A glutamate on a loop of the Helicobacter cell division protein ZapA sits where both chains of an antibody Fv can reach it. ZapA is our target, and that Fv is our starting design. Every structure and every change in binding described here is predicted by computer, with nothing measured at the bench.

The target: MDNILRVCIVGRHYDIPTQEISQETLISLNHLIDENQNINPKDLLQAFLEASEISNTLKTTIQKANQILESNKNP

The starting design: VH: EVQLVESGGGLVQPGRSLKLSCLASGSTELISTSKWIRQAPGKGLEWVASIKSSNGETYYADTVKGRFTISRDNARNTLYLQMTSLRSEDTALYYCAAFRVGVGGKQEDFWGPGTVVTVSS VL: EIVLTQSPTTMAASPGEKVTLNCLASSSVSSITWYQQKSGASPKLWIYGTSNLASGVPNRFSGSGSGTSYSLAISSMEAEDVATYYCLHFSSNNVYTFGAGTKLELK

Predicted structure:
């Protein structure tokens, strides 16, 4: 019971188990919930695009760092 | 477990400006919406402005659009209301309020004691 | 552009009486929130989502309604229930609309 966060998106209810998400993710999710317990689809899409863009940038940065390490290893 | 304290109210002449502050303390991380709500003497509650934590979007009552600006400084845990072109109709007790979803998915809100703004010649 | 009309404006009730406060919306809404404000104090969230009691609200309180007609009921009036009660609608356009309030007094 205390491990579930219930939200409404376009009239449908979703139960989100909170035990296996980080506190930072829970904070971000809570920020999207309005006083009708709804998440606005536009806000959700915006949050997804932002998170996805950060994730892709991080992946590219890690790839560049690994390439530098491999080139130094076998000059 | 969230405490809100407003400040910055006072007596001002019509046409002047004031900036209100609301300092938040306690467990503020889950707050999703912060608001200013006012109450004229002997009258009911009137929403003034709100700001969303998720994206910083702001919303205003028609009676204050173009004159009032809500903003938030997350580093200082402070909500602001910049008021310009004040009118006698803006005379009220101004409350800061915050909304979150708490334990068990229950809604919680928190209100400060308010700060008085008096607009009079 | 929702207008909330609360009735009656003022109501008096004796201890133990059933109390019903009404909130009429100018067009259909999906839910109503209720606030309690005691004299000299800040408002408190009382009922949200039409019928959910906020934390600490006594079980003698209930909320109901649909469409345009909503109510807050007290099954048995107590002295501590003396307050002004406001209904509120929060729209999908992020607009908050309060009713004018009903002042509940002890008879």
């Amino acid at each position: 019971m205390d491990n579930i966060l219930r939200v409404c998106i376009v009239g449908r209810h979703y139960d989100i188990p909170t035990q296996e998400i980080s506190q930072e993710t829970l904070i971000s999710l809570n920020h999207l919930i309005d006083e009708n317990q709804n998440i606005n689809p536009k806000d959700l899409l915006q949050a997804f695009l932002e998170a996805s863009e950060i994730s892709n940038t991080l992946k590219t940065t890690i790839q560049k760092a690994n390439q530098i390490l491999e080139s130094n290893k076998n000059p | 477990e969230v405490q809100l304290v407003e400040s910055g109210g006072g007596l001002v002449q019509p046409g002047r400006s004031l900036k209100l502050s609301c300092l938040a303390s306690g467990s503020t991380e889950l707050i999703s919406t912060s608001k200013w709500i006012r109450q004229a003497p002997g009258k009911g509650l009137e929403w003034v402005a709100s700001i969303k934590s998720s994206n910083g979007e702001t919303y205003y009552a028609d009676t204050v659009k173009g004159r009032f600006t809500i903003s938030r400084d997350n580093a200082r845990n402070t909500l602001y209301l910049q008021m310009t072109s004040l009118r006698s109709e803006d005379t009220a007790l101004y409350y800061c309020a915050a909304f979150r979803v708490g334990v068990g998915g229950k809604q919680e809100d928190f209100w400060g004691p308010g700060t008085v703004v008096t607009v009079s010649s | 552009e929702i207008v909330l009309t609360q009735s009656p404006t003022t109501m008096a009730a004796s201890p133990g009486e059933k109390v019903t406060l009404n909130c009429l919306a100018s067009s259909s809404v999906s839910s109503i929130t209720w606030y309690q404000q005691k004299s000299g104090a800040s408002p408190k969230l009382w009922i949200y989502g039409t019928s959910n009691l906020a934390s600490g609200v006594p079980n003698r309180f209930s909320g109901s309604g649909s469409g345009t007609s909503y109510s807050l009921a007290i099954s048995s009036m107590e002295a501590e229930d003396v307050a002004t009660y406001y209904c509120l609608h929060f729209s999908s356009n992020n607009v908050y609309t309060f009713g004018a309030g009903t002042k509940l007094e002890l008879k």

Numbering runs sequentially along each chain, not by an antibody scheme. The glutamate is target E35, which meets heavy K35, F99 and Q107 and light F90 and Y96. Nearby, CDR-H1 and CDR-H2 lie against the helix carrying target H31. Each trial is made from and compared with the reference, meaning the best design so far.

What happens with heavy F99->L? Predicted binding is sharply reduced. In the reference, this CDR-H3 phenylalanine rests against target D34 and E35. Leucine is also hydrophobic, but smaller and without a flat ring. The variant cannot be placed reliably on the target, so a poorer fit against that loop is only an inference.

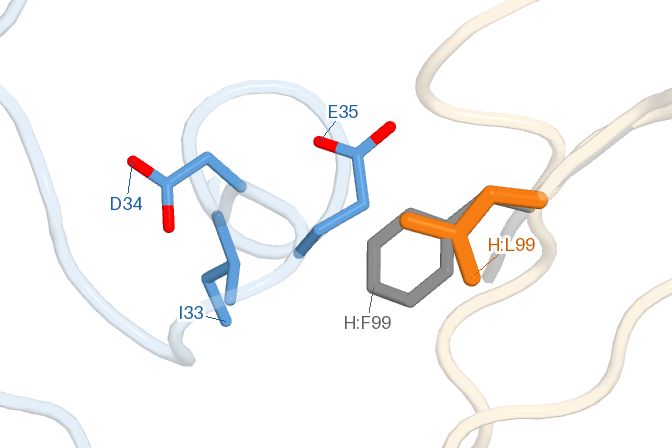
Heavy F99->L beside target I33, D34 and E35, with the old side chain gray, the new one orange and the target's residues blue. In every panel, a dashed line is a polar contact in that particular model; the text follows the consensus of the predictions, so the two can differ.

What about a larger ring there, as part of heavy S53->T/F99->W/G105->I? The combination is predicted to weaken binding. Beforehand, heavy S53 lies against target H31, heavy F99 covers target D34 and E35, and heavy G105 grazes target Q37. Afterward, no dependable arrangement emerges, and we cannot blame any single substitution.

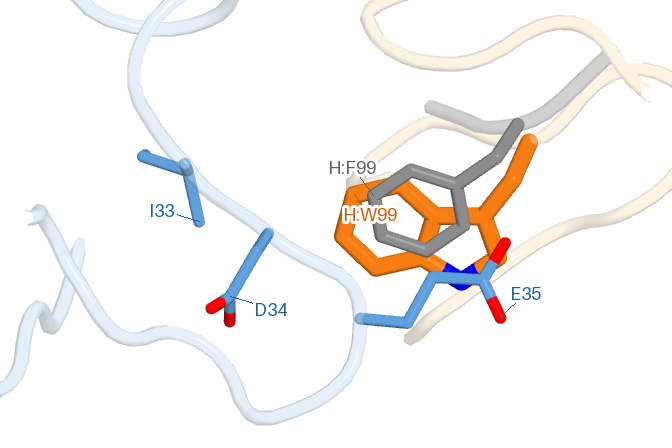
Heavy F99->W with target I33, D34 and E35.

How does a small polar residue fare, in heavy F99->T? Predicted binding is reduced, and again the placement is too uncertain to read contacts from. Taken with leucine, this suggests that target D34 and E35 favor the broad face of phenylalanine. The starting design remains the reference.

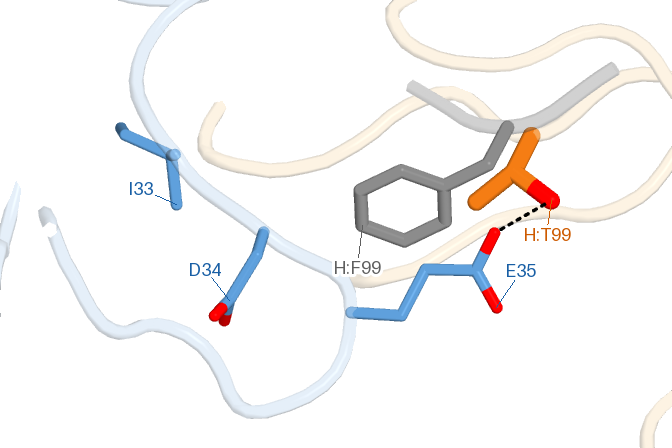
Heavy F99->T near target I33, D34 and E35.

Further along CDR-H3, what does heavy V103->I do? It leaves predicted binding essentially unchanged. Valine only brushes target D2, and so does isoleucine. The extra carbon apparently finds nothing to settle against, and valine stays.

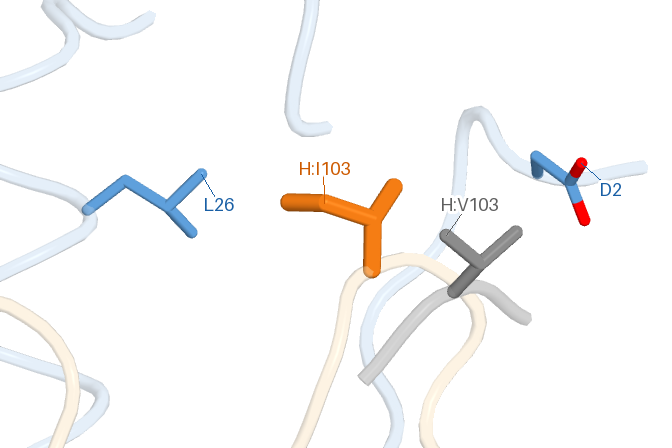
Heavy V103->I with target D2 and L26.

Turning to CDR-H2, what do you expect from heavy S54->F? Predicted binding is improved. Serine contacts target H31 and L32, while phenylalanine keeps both and also reaches the target's helical D43, Q46 and A47. The ring plausibly covers a surface that serine is too short to span. This design becomes the reference.

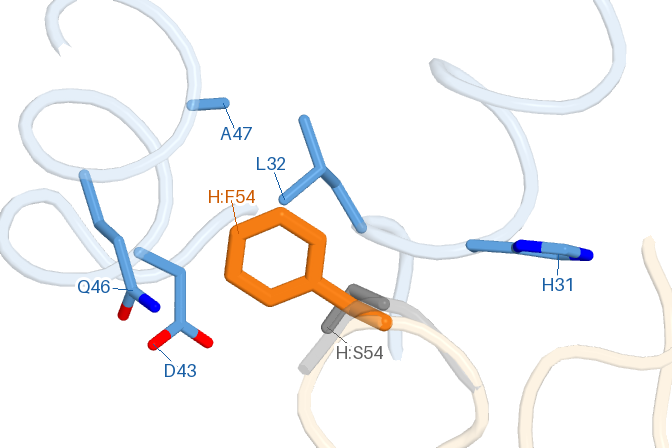
Heavy S54->F among target H31, L32, D43, Q46 and A47.

What difference does a methyl group make, in heavy S32->T? It is predicted to weaken binding. Both residues lie against target H31, but only serine hydrogen-bonds to the backbone of target I33. Threonine's branch may turn the hydroxyl out of position. Contacts gained elsewhere, including a salt bridge from heavy K52 to target D43, do not appear to compensate.

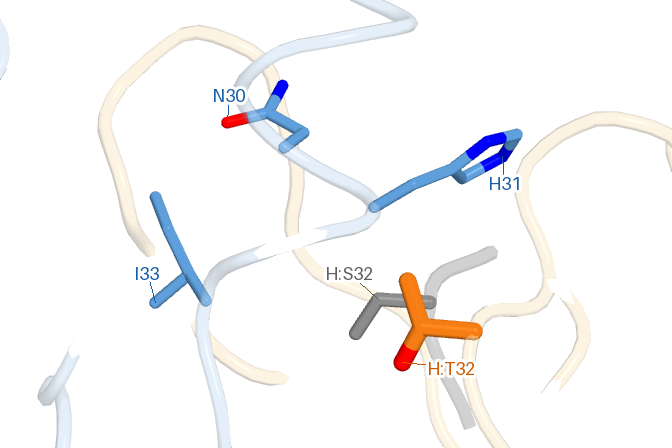
Heavy S32->T beside target N30, H31 and I33.

And if we try heavy F54->I? Predicted binding is reduced. Isoleucine retains target H31 and L32 but loses D43, Q46 and A47, which suggests that reach matters here beyond simple hydrophobicity. Other contacts shift too: heavy K52 pairs with target D43, and target N36 gains contact with light F90 while losing a hydrogen bond from light S31. We keep phenylalanine.

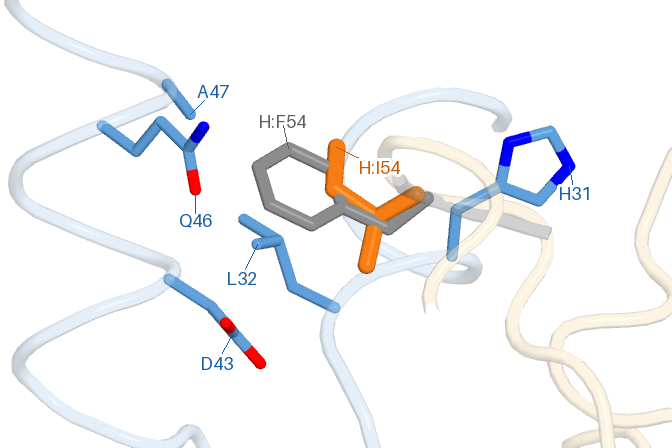
Heavy F54->I with target H31, L32, D43, Q46 and A47.

In CDR-L3, what follows from light Y96->L? Predicted binding is about the same. Tyrosine presses against target E35 and hydrogen-bonds to it, whereas leucine hardly reaches it. Perhaps neighbors make up the difference, since heavy K35 now packs against target E35 and light F90 against target N36. The reference keeps its tyrosine.

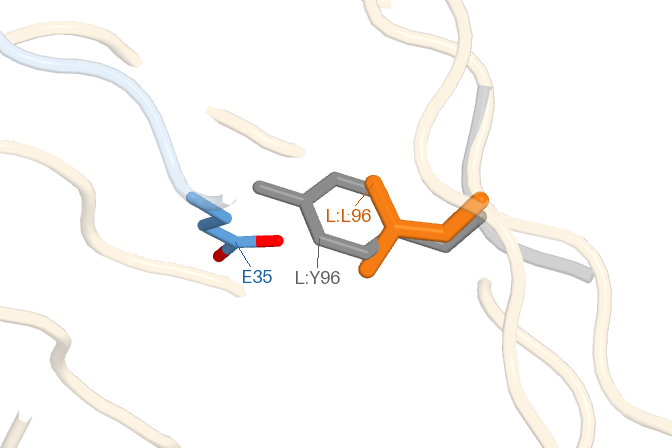
Light Y96->L next to target E35.

What if we reverse a charge, with heavy K35->D? The reduction in predicted binding is large. Lysine forms a salt bridge with target E35, and the aspartate variant has no trustworthy docked position. The likely explanation is that an attraction has been replaced by repulsion between carboxylates.

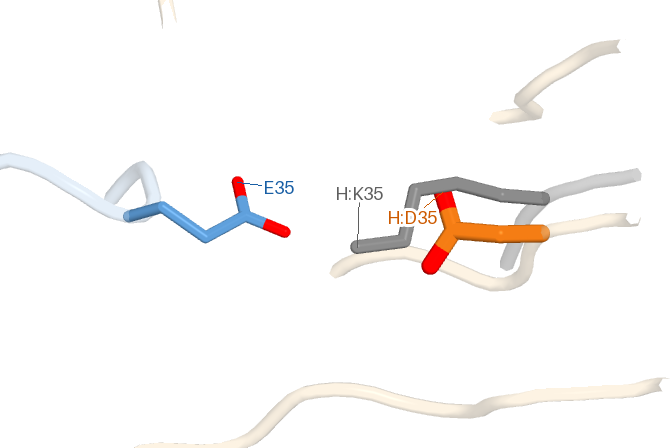
Heavy K35->D with target E35.

How does the interface respond to light F90->W? Modelled binding weakens. The backbone hydrogen bond to target N36 survives, but the side chain's packing moves from target D34 and E35 to D34 and N36. The bulkier ring may fit less well around the glutamate, and it is not carried forward.

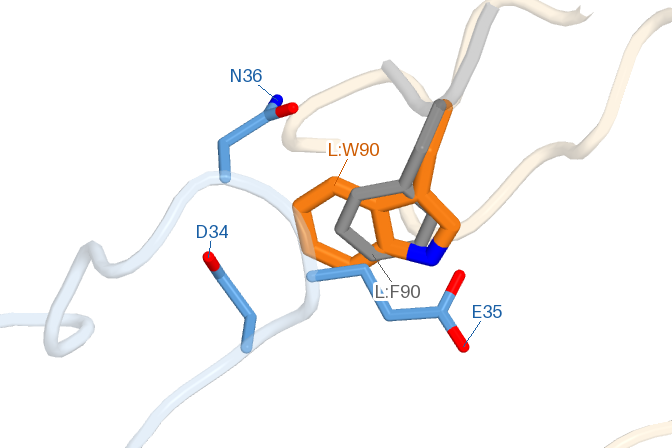
Light F90->W alongside target D34, E35 and N36.

What comes of adding a side chain, as in heavy G104->Y? Predicted binding stays level. Glycine skims target D2 and I4, while tyrosine leans on target M1 instead. A contact at the very end of a chain, which is often mobile, may be worth little. Glycine stays.

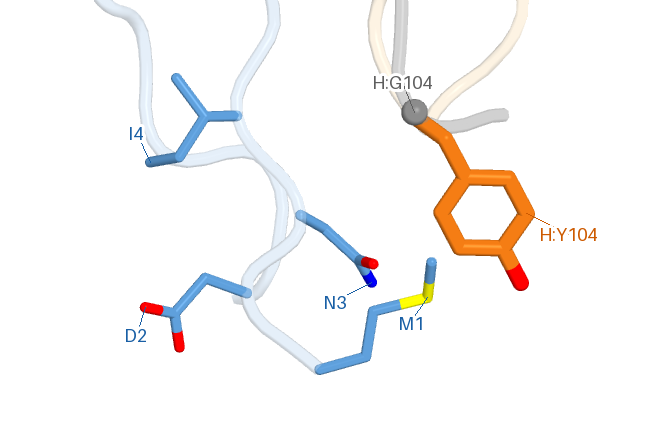
Heavy G104->Y near target M1, D2, N3 and I4.

And next door, heavy G105->E? This substitution is predicted to weaken binding. Glycine has only glancing contact with target L5 and Q37. Glutamate lies against target L5 and R6 and hydrogen-bonds to the R6 backbone, so the contacts do not explain the loss. One possibility is the cost of partly burying a charge that forms no salt bridge.

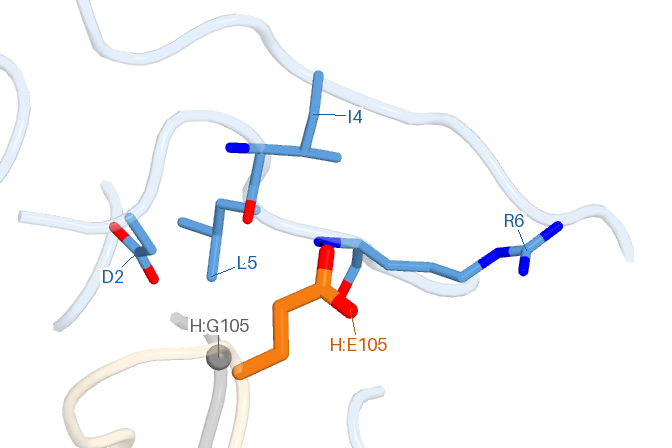
Heavy G105->E with target D2, I4, L5 and R6.

What do you make of heavy K52->R/G104->N/G105->N? Together they are predicted to strengthen binding, and all three enter the reference. Heavy K52 scarcely meets target D34, whereas arginine rests on it and hydrogen-bonds to the backbone of target H31, L32 and I33. Heavy N104 only grazes target D2. Heavy N105 makes the contacts with target L5 and R6 that glutamate makes, and adds a hydrogen bond to target Q37. Elsewhere, heavy Q107 also bonds to target Q37, while heavy I31 loses its backbone bond to target H31.

Arginine's hydrogen-bond donors suit backbone carbonyls, and a neutral amide is generally easier to bury than a carboxylate. Either could help, but this trial isolates neither.

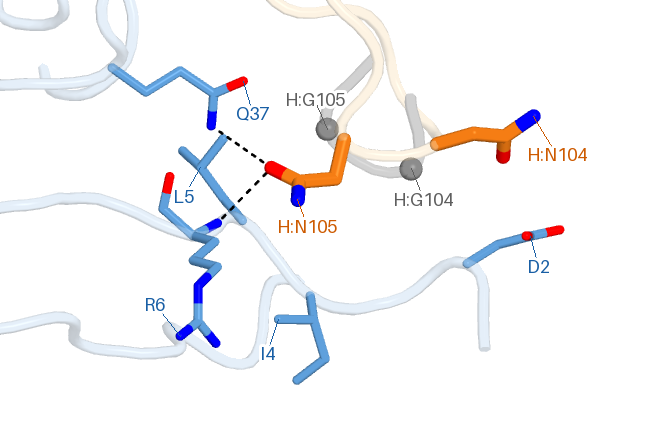
Heavy G104->N/G105->N with target D2, I4, L5, R6 and Q37.

Back in CDR-H1, where does heavy L30->S take us? Predicted binding improves, giving a new reference. Leucine contacts target L26, I27 and N30, and serine keeps only N30. However, the backbone of heavy V101 now hydrogen-bonds to target N30, and heavy N104 bonds to the backbone of target N3. Removing bulk may let CDR-H3 settle closer.

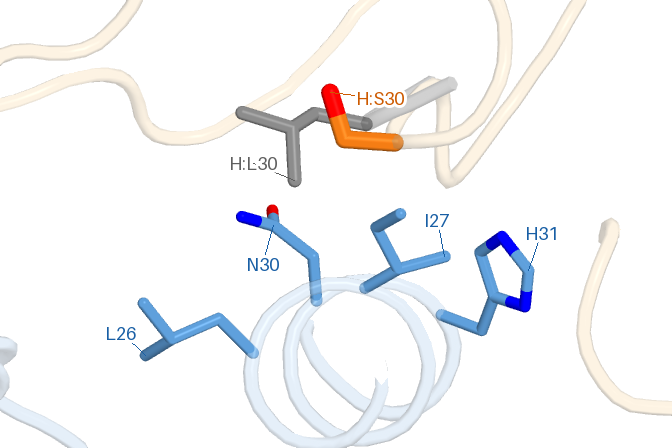
Heavy L30->S beside target L26, I27, N30 and H31.

What is the effect of removing a charge, with heavy E57->N? Predicted binding is effectively unchanged. In the starting design, this glutamate pairs with target K42 and sits near the like charge of target D43. In the current reference it has no consistent target contact, and neither does asparagine, so there is probably little to gain or lose. Glutamate stays.

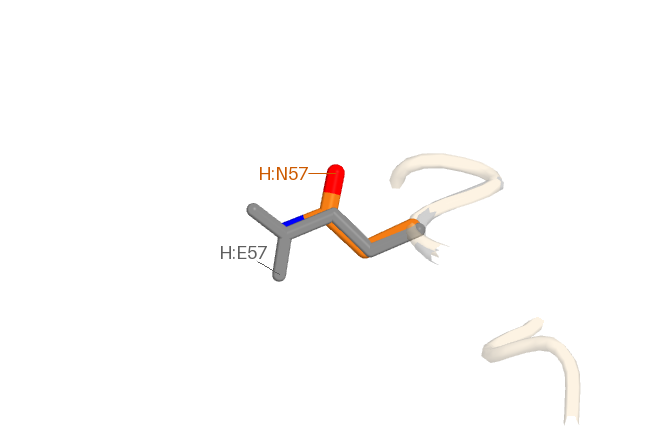
Heavy E57->N, with no target residue close enough to be drawn.

The best design overall therefore carries heavy L30->S/K52->R/S54->F/G104->N/G105->N. Its predicted binding is greatly improved over the start, although the modelled interface is only moderately certain.

Its sequence: VH: EVQLVESGGGLVQPGRSLKLSCLASGSTESISTSKWIRQAPGKGLEWVASIRSFNGETYYADTVKGRFTISRDNARNTLYLQMTSLRSEDTALYYCAAFRVGVNNKQEDFWGPGTVVTVSS VL: EIVLTQSPTTMAASPGEKVTLNCLASSSVSSITWYQQKSGASPKLWIYGTSNLASGVPNRFSGSGSGTSYSLAISSMEAEDVATYYCLHFSSNNVYTFGAGTKLELK

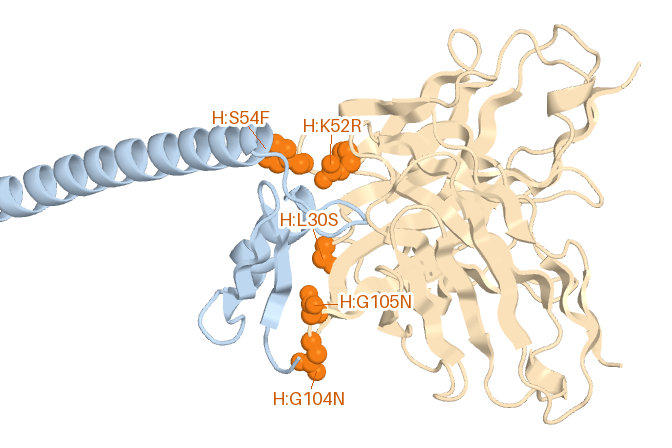
The whole final complex, with the target pale blue, the binder pale orange and the side chains that differ from the start as orange spheres.

So what does ZapA want from a binder? Around target D34, E35 and N36, the predictions favor a positive lysine at heavy 35 and phenylalanines at heavy 99 and light 90, while light 96 accepts tyrosine or leucine. Against the helices, they favor a far-reaching aromatic ring at heavy 54 and small serines at heavy 30 and 32. They also favor, as a group, arginine at heavy 52 and asparagines at heavy 104 and 105, all of which hydrogen-bond to the target's backbone in the final model.

The predictions argue against acidic residues at heavy 35 or 105, smaller replacements for the rings at heavy 54 and 99, branching at heavy 32, and tryptophan at light 90. Extra hydrophobic bulk at heavy 103 or 104, near the target's N-terminus, brings no predicted gain.